The target is ferredoxin from Bifidobacteriaceae.

Target sequence: MARIEKTFDDRDWFMIECDDPNCEQRFDDSQWYADEDDLLTDAKDEGWQILYKDEHPELERDMHYCPAHRLPECTTCTNIMIDPVGWKDGQCPECIKEEIPNERS

Starting binder sequence: LSAVEKLALLLREISPGYFAGTARRLAGRARRWIEKGMSVEDAFNEVVLTLLKIMDEKQRRIVKRNYPIIRREVVSILKEVEAEVKAHQ

Predicted structure:
């Protein structure tokens, strides 16, 4: 989730940080944005990965990763490795299941 | 130079500590605001507010002192941006 801080003129200002636990990178060197959509648009254009909780129910909140810390994608489908449990050789659990015929439930 | 590139260069002259990427992105945002229907006057005000957000008091006083010149030059370029946007709509 983009951080909100009301400062100048009692307006909301937005910033994002990389959510990798070993990273403190902020998009645009801590430049505050007056519009969250502009912030996320510019961040995506610069290679940031934006993951919305509404699209990824395993997340506790929206997550943002800098280009160096983008979460991997499944080599077979485009699922993103949010929880590494069950992933093997770059494949998500669903794609591993599909390699075993007639085991879908 | 495109109008957005001219704006990015001017923004760096106004704020010498601004990185080139940061200035380019602000100029790009100003273009997007105008594309969404924002007036040149409102886009100018948003650009100035954004610059001031990260400036210290000394830098803010310089902007205030030079405000008529800064307004004239930034608005002139934003009018070029607006003309380019309308040509593509």

All structures and binding outcomes here are computed predictions, and none has been measured.

## Variant 1: positions 19 and 53

Two binder residues change, phenylalanine 19 to serine and lysine 53 to methionine, and predicted affinity rises sharply. On helix 3, Lys53 lies against the target's Trp13 and Trp32; Met53 keeps that packing and also reaches target Lys6 and Phe8. An uncharged side chain plausibly suits this aromatic patch better. Loop position 19 only grazes the target in either form, but binder Tyr18, Thr22 and Leu49 gain packing, so the credit cannot be assigned to one replacement. This variant becomes the incumbent.

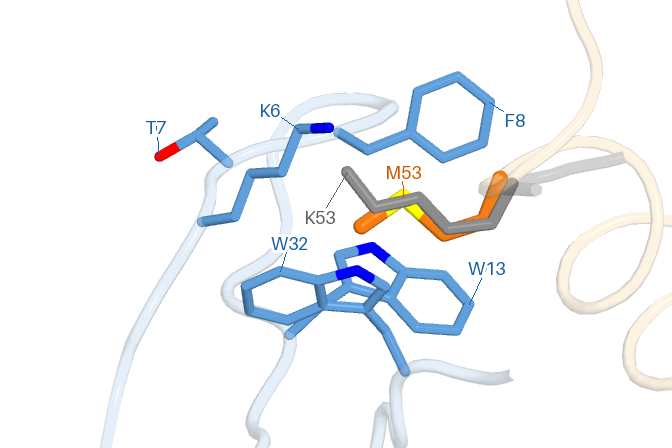
Lysine 53 to methionine, with the old side chain in gray, the new one in orange, and target Lys6, Phe8, Trp13 and Trp32 in blue. Each close-up shows one of several predicted models, with close polar atoms joined by dashes; the text counts only contacts that most of the models share.

## Variant 2: position 46

Changing the binder's glutamate 46 to glutamine is predicted to be harmful. This helix 3 glutamate forms a salt bridge with target Arg11, whereas glutamine only brushes Arg11, Trp13 and Ala34. The side chains are similar in size, which points to the lost negative charge as the cause. The incumbent stays.

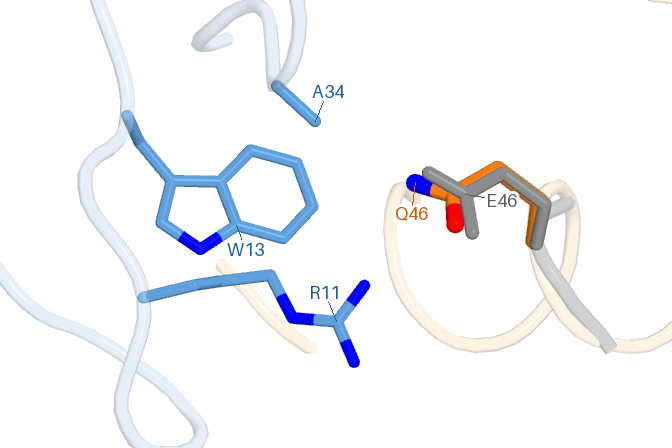
Binder glutamate 46 to glutamine, beside target Arg11, Trp13 and Ala34.

## Variant 3: positions 25 and 46

With arginine 25 to proline and glutamate 46 to arginine, the binder is far inferior by the score. In the incumbent, Arg25 on helix 2 pairs with the target's Asp28 and Glu46, while the binder's own Glu46 pairs with target Arg11. The variant cannot be placed reliably, so its contacts are unknown. Proline may distort the helix, and Arg46 would probably face a like charge. Neither replacement is kept.

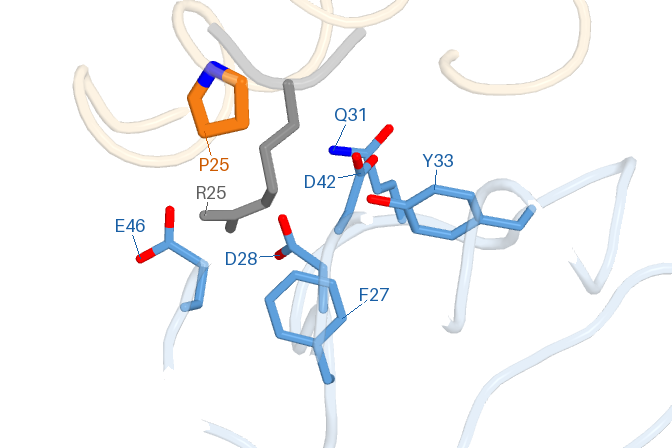
Arginine 25 to proline, with target Phe27, Asp28, Asp42 and Glu46.

## Variant 4: positions 52 and 53

Leucine 52 goes to glutamate and methionine 53 to alanine, and the modelled interface improves. Glu52 rests on target Phe8 as the leucine does. Ala53 still meets target Phe8, Trp13 and Trp32, and a backbone hydrogen bond now links it to Lys6. Binder Ile54 gains contact with target Trp32, although binder Arg60 comes near the like-charged Lys6. The smaller residue at 53 may let helix 3 settle closer. Both replacements enter the incumbent.

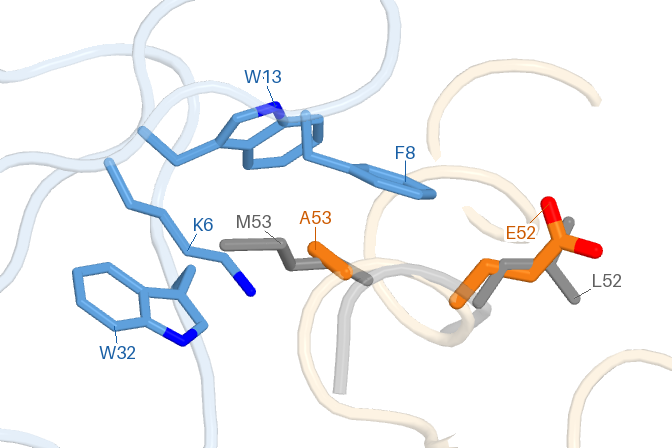
Methionine 53 to alanine and leucine 52 to glutamate, near target Lys6, Phe8, Trp13 and Trp32.

## Variant 5: positions 49 and 54

Taking leucine 49 to lysine and isoleucine 54 to leucine makes the modelled interaction much weaker. Leu49 spreads across target Phe8, Asp9, Arg11 and Trp13. Lysine keeps Trp13 and forms a salt bridge with Asp9, but leaves Phe8 and puts a positive charge beside Arg11. Leu54 retains target Ser30 and loses Trp32. Reduced aromatic packing and repulsion probably outweigh the new bridge, and the incumbent stands.

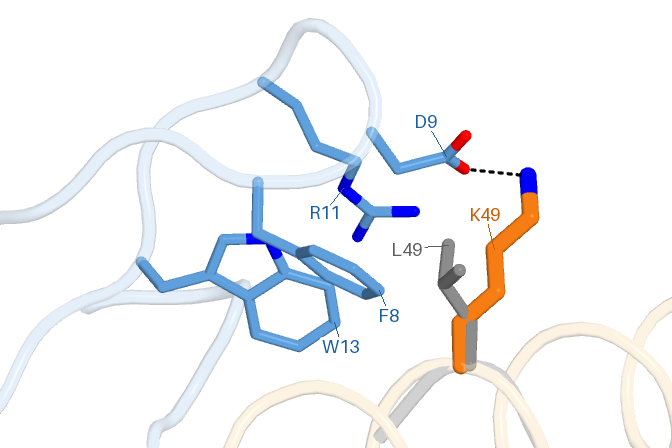
Leucine 49 to lysine, among target Phe8, Asp9, Arg11 and Trp13.

## Variant 6: positions 29 and 46

The binder's arginine 29 changes to alanine and its glutamate 46 to glutamine. Predicted affinity falls steeply, and no trustworthy bound arrangement emerges. The incumbent's Arg29, on helix 2, hydrogen-bonds to target Gln31 and Tyr33, lies against Asp38 and pairs with Asp42. A methyl group cannot reproduce this network. Since Gln46 is unfavorable by itself, the separate cost of Ala29 is uncertain. Both are dropped.

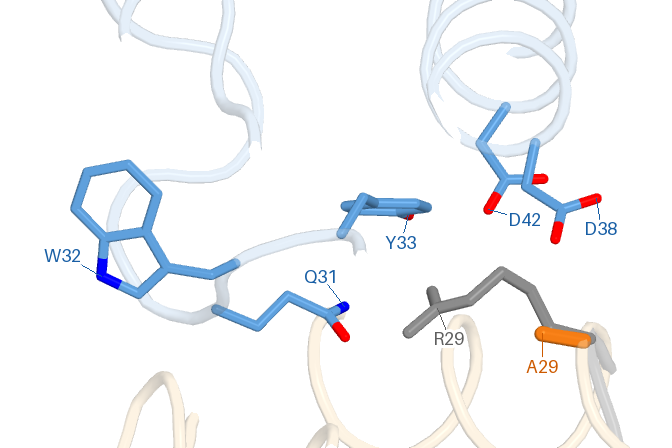
Arginine 29 to alanine, overlaid on the earlier design's pose, with target Gln31, Tyr33, Asp38 and Asp42.

## Variant 7: position 54

A single replacement, isoleucine 54 to asparagine, is predicted to be helpful. Isoleucine simply leans on target Ser30 and Trp32. Asparagine sits against Gln31 and Trp32 and hydrogen-bonds to Gln31 and the Trp32 backbone, so its amide appears to satisfy polar groups that a hydrocarbon cannot. Elsewhere, binder Tyr18 gains a hydrogen bond to target Gln31, while binder Thr22 gives up some contact with the same loop. Asn54 is carried forward.

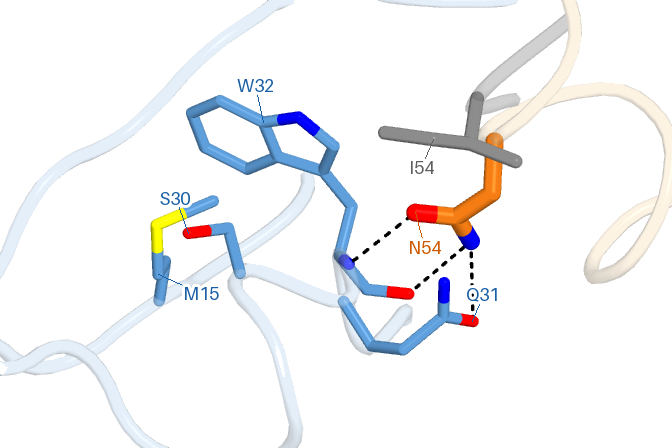
Isoleucine 54 to asparagine, next to target Ser30, Gln31 and Trp32.

## Variant 8: positions 32 and 53

When arginine 32 changes to methionine and alanine 53 to threonine, the modelled interface deteriorates. Arg32 on helix 2 makes salt bridges with target Asp38 and Asp42, but neutral methionine hardly reaches Asp38. Thr53 preserves alanine's contacts and adds a hydrogen bond to target Lys6. The missing charge pairs are the likelier cause, though the replacements are not tested apart. The incumbent is unchanged.

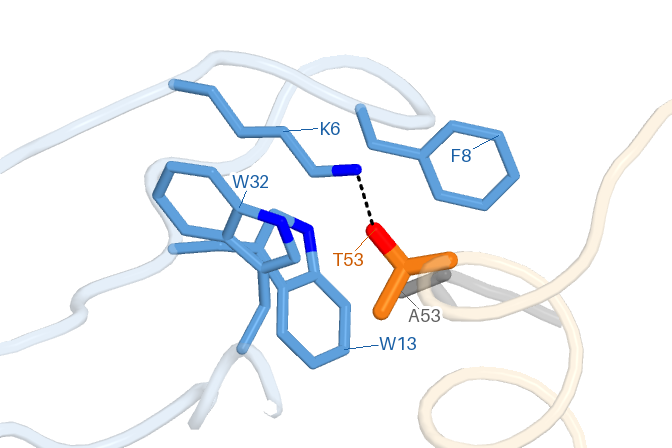
Alanine 53 to threonine, with target Lys6, Phe8, Trp13 and Trp32.

## Variant 9: positions 32 and 54

The variant with arginine 32 to proline and asparagine 54 to histidine is inferior by the score, and by a wide margin. Its placement on the target is too uncertain for contacts to be read. Proline removes the charge that pairs with target Asp38 and Asp42 and may kink helix 2. The bulkier histidine may not match asparagine's hydrogen bonds at target Gln31 and Trp32. Neither is adopted.

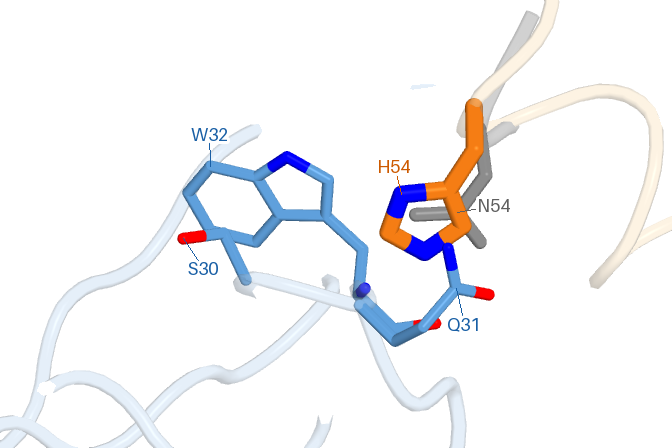
Asparagine 54 to histidine, superimposed on the earlier design's pose, with target Ser30, Gln31 and Trp32.

## Variant 10: positions 24 and 50

Arginine 24 to isoleucine, together with threonine 50 to arginine, is predicted to be very harmful. On helix 2, Ile24 loses the arginine's salt bridge to target Glu46. On helix 3, Arg50 touches target Trp13 as threonine does, adding bulk and charge without a new partner. The other helix 2 contacts also shift: Arg29 leaves target Tyr33 and bridges to Asp38, which binder Arg32 releases. Either replacement could contribute, and both are discarded.

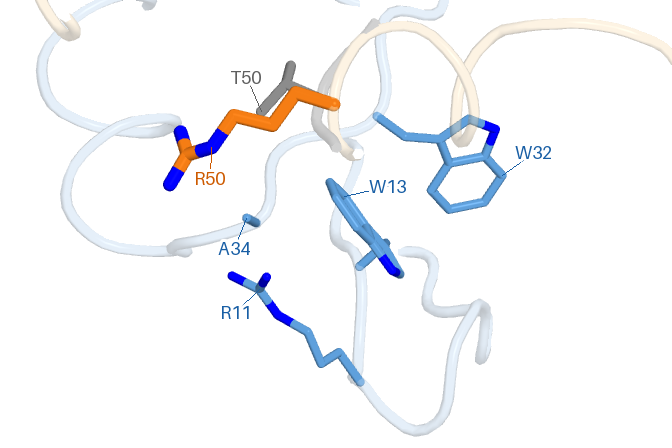
Threonine 50 to arginine, near target Arg11, Trp13, Trp32 and Ala34.

## Variant 11: positions 49 and 52

Changing leucine 49 to glutamate and glutamate 52 to arginine leaves predicted affinity about level. Glu49 gives up packing with target Phe8 and Asp9 but keeps Trp13 and pairs with Arg11. Arg52 stays on Phe8 and pairs with Asp9. The new salt bridges may offset the lost packing, and the contrast with Lys49 suggests that a negative charge is easier to accommodate beside Arg11. The incumbent is retained.

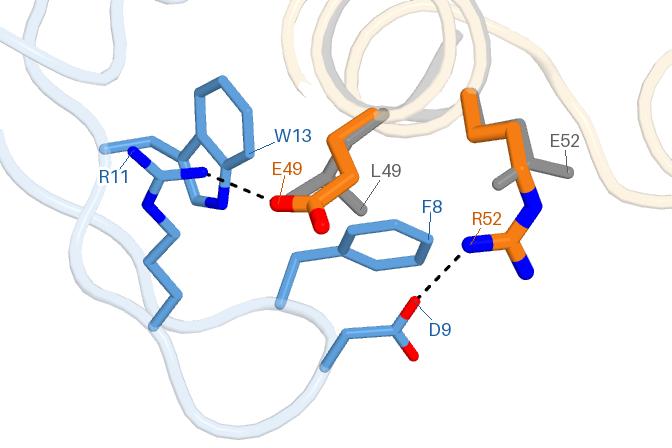
Leucine 49 to glutamate and glutamate 52 to arginine, with target Phe8, Asp9, Arg11 and Trp13.

## Variant 12: positions 22 and 25

Threonine 22 goes to tyrosine and arginine 25 to phenylalanine, both on helix 2, and the modelled interaction gets far weaker. Phe25 lies against target Phe27, Asp28, Asp42 and Glu46 but cannot form arginine's salt bridges with Asp28 and Glu46. Tyr22 remains in contact with target Asp28 and Gln31, while binder Tyr18 and Arg24 lose their partners. Covering acidic residues with an uncharged ring is probably costly. The incumbent stays.

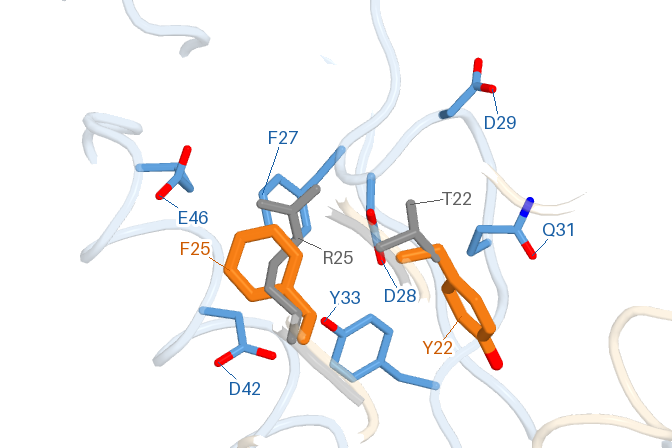
Arginine 25 to phenylalanine and threonine 22 to tyrosine, facing target Phe27, Asp28, Gln31, Asp42 and Glu46.

## Variant 13: positions 29 and 32

With arginine 29 to lysine and arginine 32 to glutamate, the modelled interface deteriorates severely. Lys29 pairs with target Asp38 and Asp42 but lacks arginine's hydrogen bond to Tyr33. Glu32 makes no lasting contact, presumably repelled by the aspartates that hold Arg32. The hydrogen bond from binder Trp33 to target Asp38 also goes, as does the bridge from binder Arg24 to target Glu46. The pair is set aside.

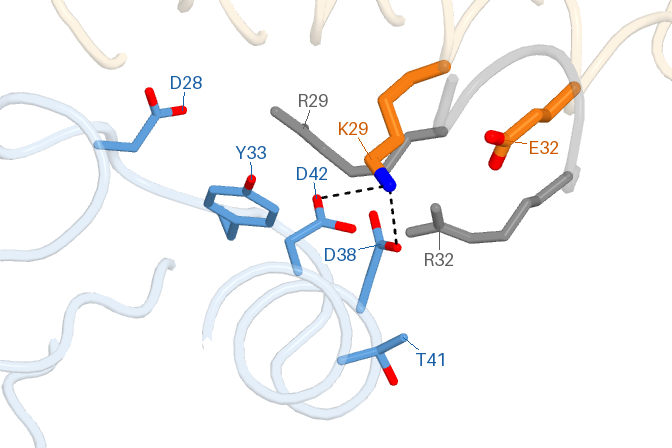
Arginine 29 to lysine and arginine 32 to glutamate, beside target Tyr33, Asp38 and Asp42.

## Variant 14: positions 29 and 52

Arginine 29 to histidine and glutamate 52 to aspartate bring a large fall in predicted affinity. His29 still rests on target Tyr33 and Asp38, but the hydrogen bond to Tyr33 disappears and the Asp42 salt bridge becomes a hydrogen bond. Binder Arg24 and Arg32 lose bridges to target Glu46 and Asp38, respectively. Asp52 keeps target Phe8, so the shorter, mostly neutral histidine is the more plausible cause. Neither replacement is kept.

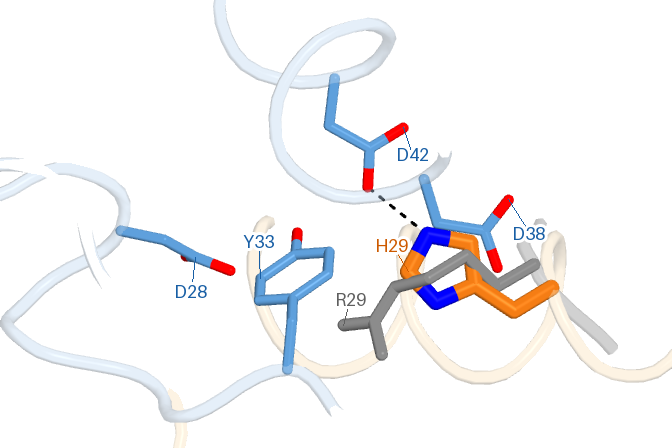
Arginine 29 to histidine, with target Asp28, Tyr33, Asp38 and Asp42.

## Variant 15: positions 18 and 22

The combination of tyrosine 18 to lysine and threonine 22 to proline is predicted to be harmless, with no clear gain. Lys18, in a loop, gives up tyrosine's hydrogen bond and packing with target Gln31. Pro22 lacks threonine's hydrogen bond to target Asp28 but fits against Asp28, Asp29 and Gln31. Either those bonds contribute little or the added packing compensates. The incumbent holds.

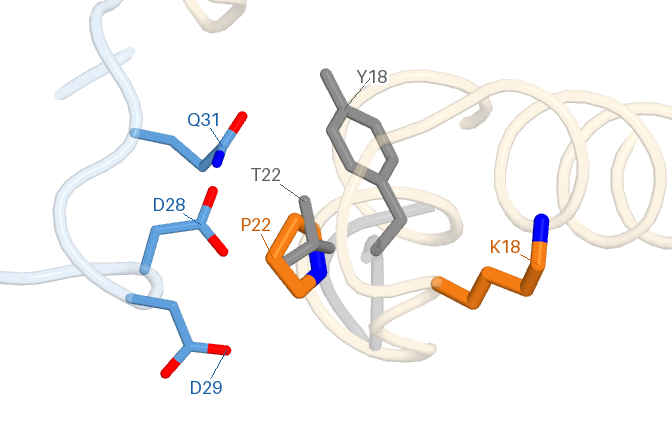
Threonine 22 to proline and tyrosine 18 to lysine, near target Asp28, Asp29 and Gln31.

## Variant 16: position 52

Glutamate 52 changes to tyrosine, and the modelled interaction is about as strong as before. Either side chain lies against target Phe8, and the ring finds no further partner. This position evidently does not depend on a negative charge. Glu52 remains in the incumbent.

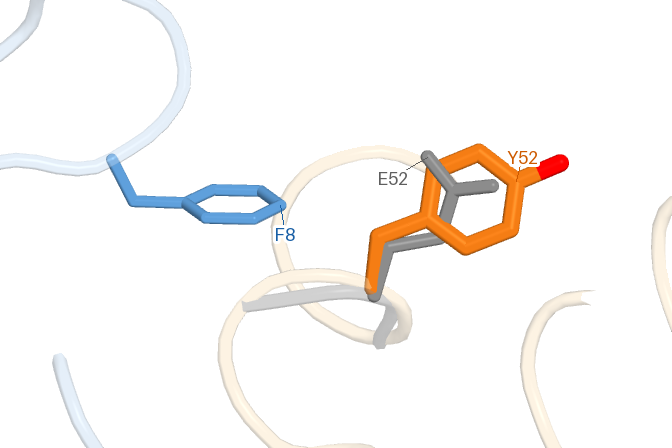
Glutamate 52 to tyrosine, beside target Phe8.

## Variant 17: positions 18 and 22

Carrying tyrosine 18 to serine and threonine 22 to serine, this variant is roughly level with the incumbent by the score. Ser18 scarcely reaches target Gln31, while Ser22 preserves threonine's hydrogen bond to Asp28 and its contact with Gln31. Binder Arg29 gains a salt bridge to target Asp28, and binder Asn54 loses its hydrogen bond to Gln31. Bonding to Gln31 again looks dispensable. The incumbent is kept.

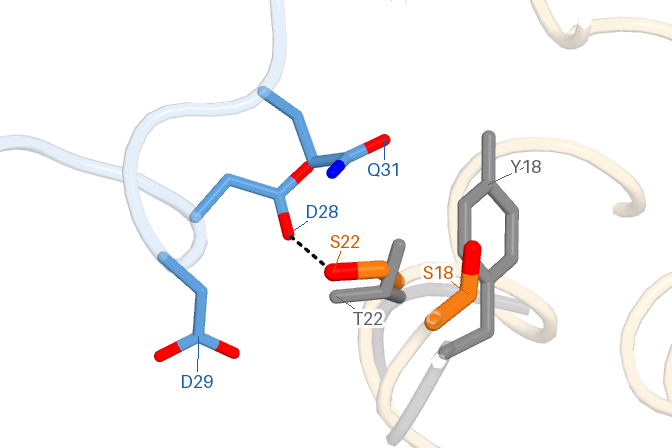
Threonine 22 to serine and tyrosine 18 to serine, with target Asp28, Asp29 and Gln31.

## Variant 18: positions 46 and 54

The binder's glutamate 46 goes to alanine and its asparagine 54 to methionine, and predicted affinity falls. Ala46 loses the salt bridge with target Arg11. Met54 covers target Ser30, Gln31 and Trp32 without asparagine's hydrogen bonds. Both losses probably matter, in keeping with the single replacements in variants 2 and 7. Neither is carried forward.

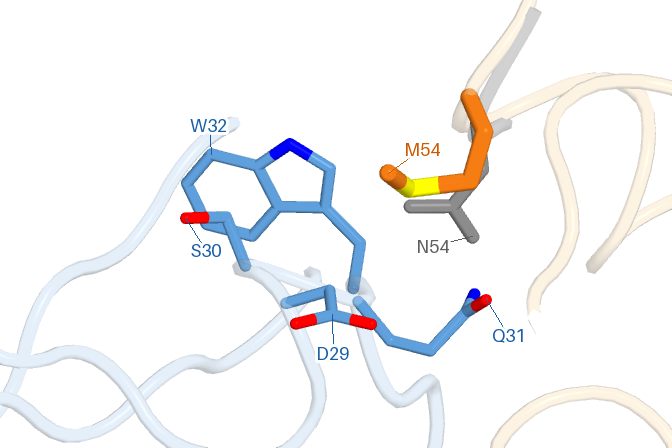
Asparagine 54 to methionine, next to target Ser30, Gln31 and Trp32.

## The final incumbent

Variant 7 is the best design overall and is far superior to the start by the score. It carries phenylalanine 19 to serine, leucine 52 to glutamate, lysine 53 to alanine (by way of methionine) and isoleucine 54 to asparagine. Its interface is predicted with confidence.

Final binder sequence: LSAVEKLALLLREISPGYSAGTARRLAGRARRWIEKGMSVEDAFNEVVLTLEANMDEKQRRIVKRNYPIIRREVVSILKEVEAEVKAHQ

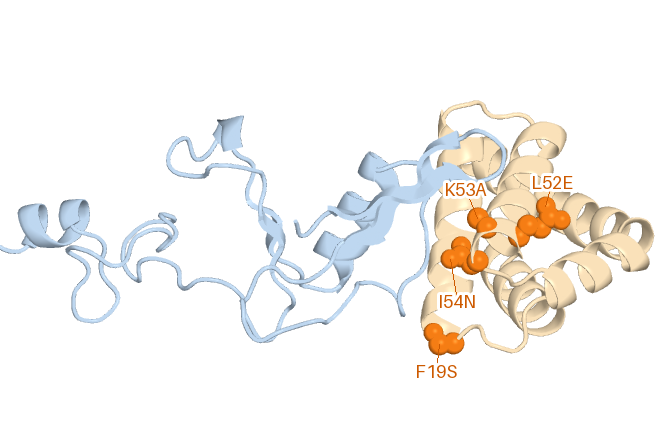
The final complex, with the target in pale blue, the binder in pale orange and the side chains that differ from the start as orange spheres.

## What this target wants from a binder

On helix 2, the predictions favor arginines at 24, 25, 29 and 32, facing the target's acidic Asp28, Asp38, Asp42 and Glu46, with binder Trp33 also bonding to Asp38. Every variant that replaces one of these arginines fares worse, although each carries a second replacement.

On helix 3, they favor glutamate at 46 to pair with target Arg11, and leucine at 49, threonine at 50 and a small alanine at 53 over the patch formed by target Phe8 and Trp13. At 54 they favor asparagine, which can hydrogen-bond to the target's Trp32 backbone. Binder positions 18, 22 and 52 tolerate quite different side chains.

The predictions argue against neutral or acidic residues in place of the helix 2 arginines, proline at 25 or 32, positive charge at 46, 49 or 50, and a purely hydrophobic side chain at 54.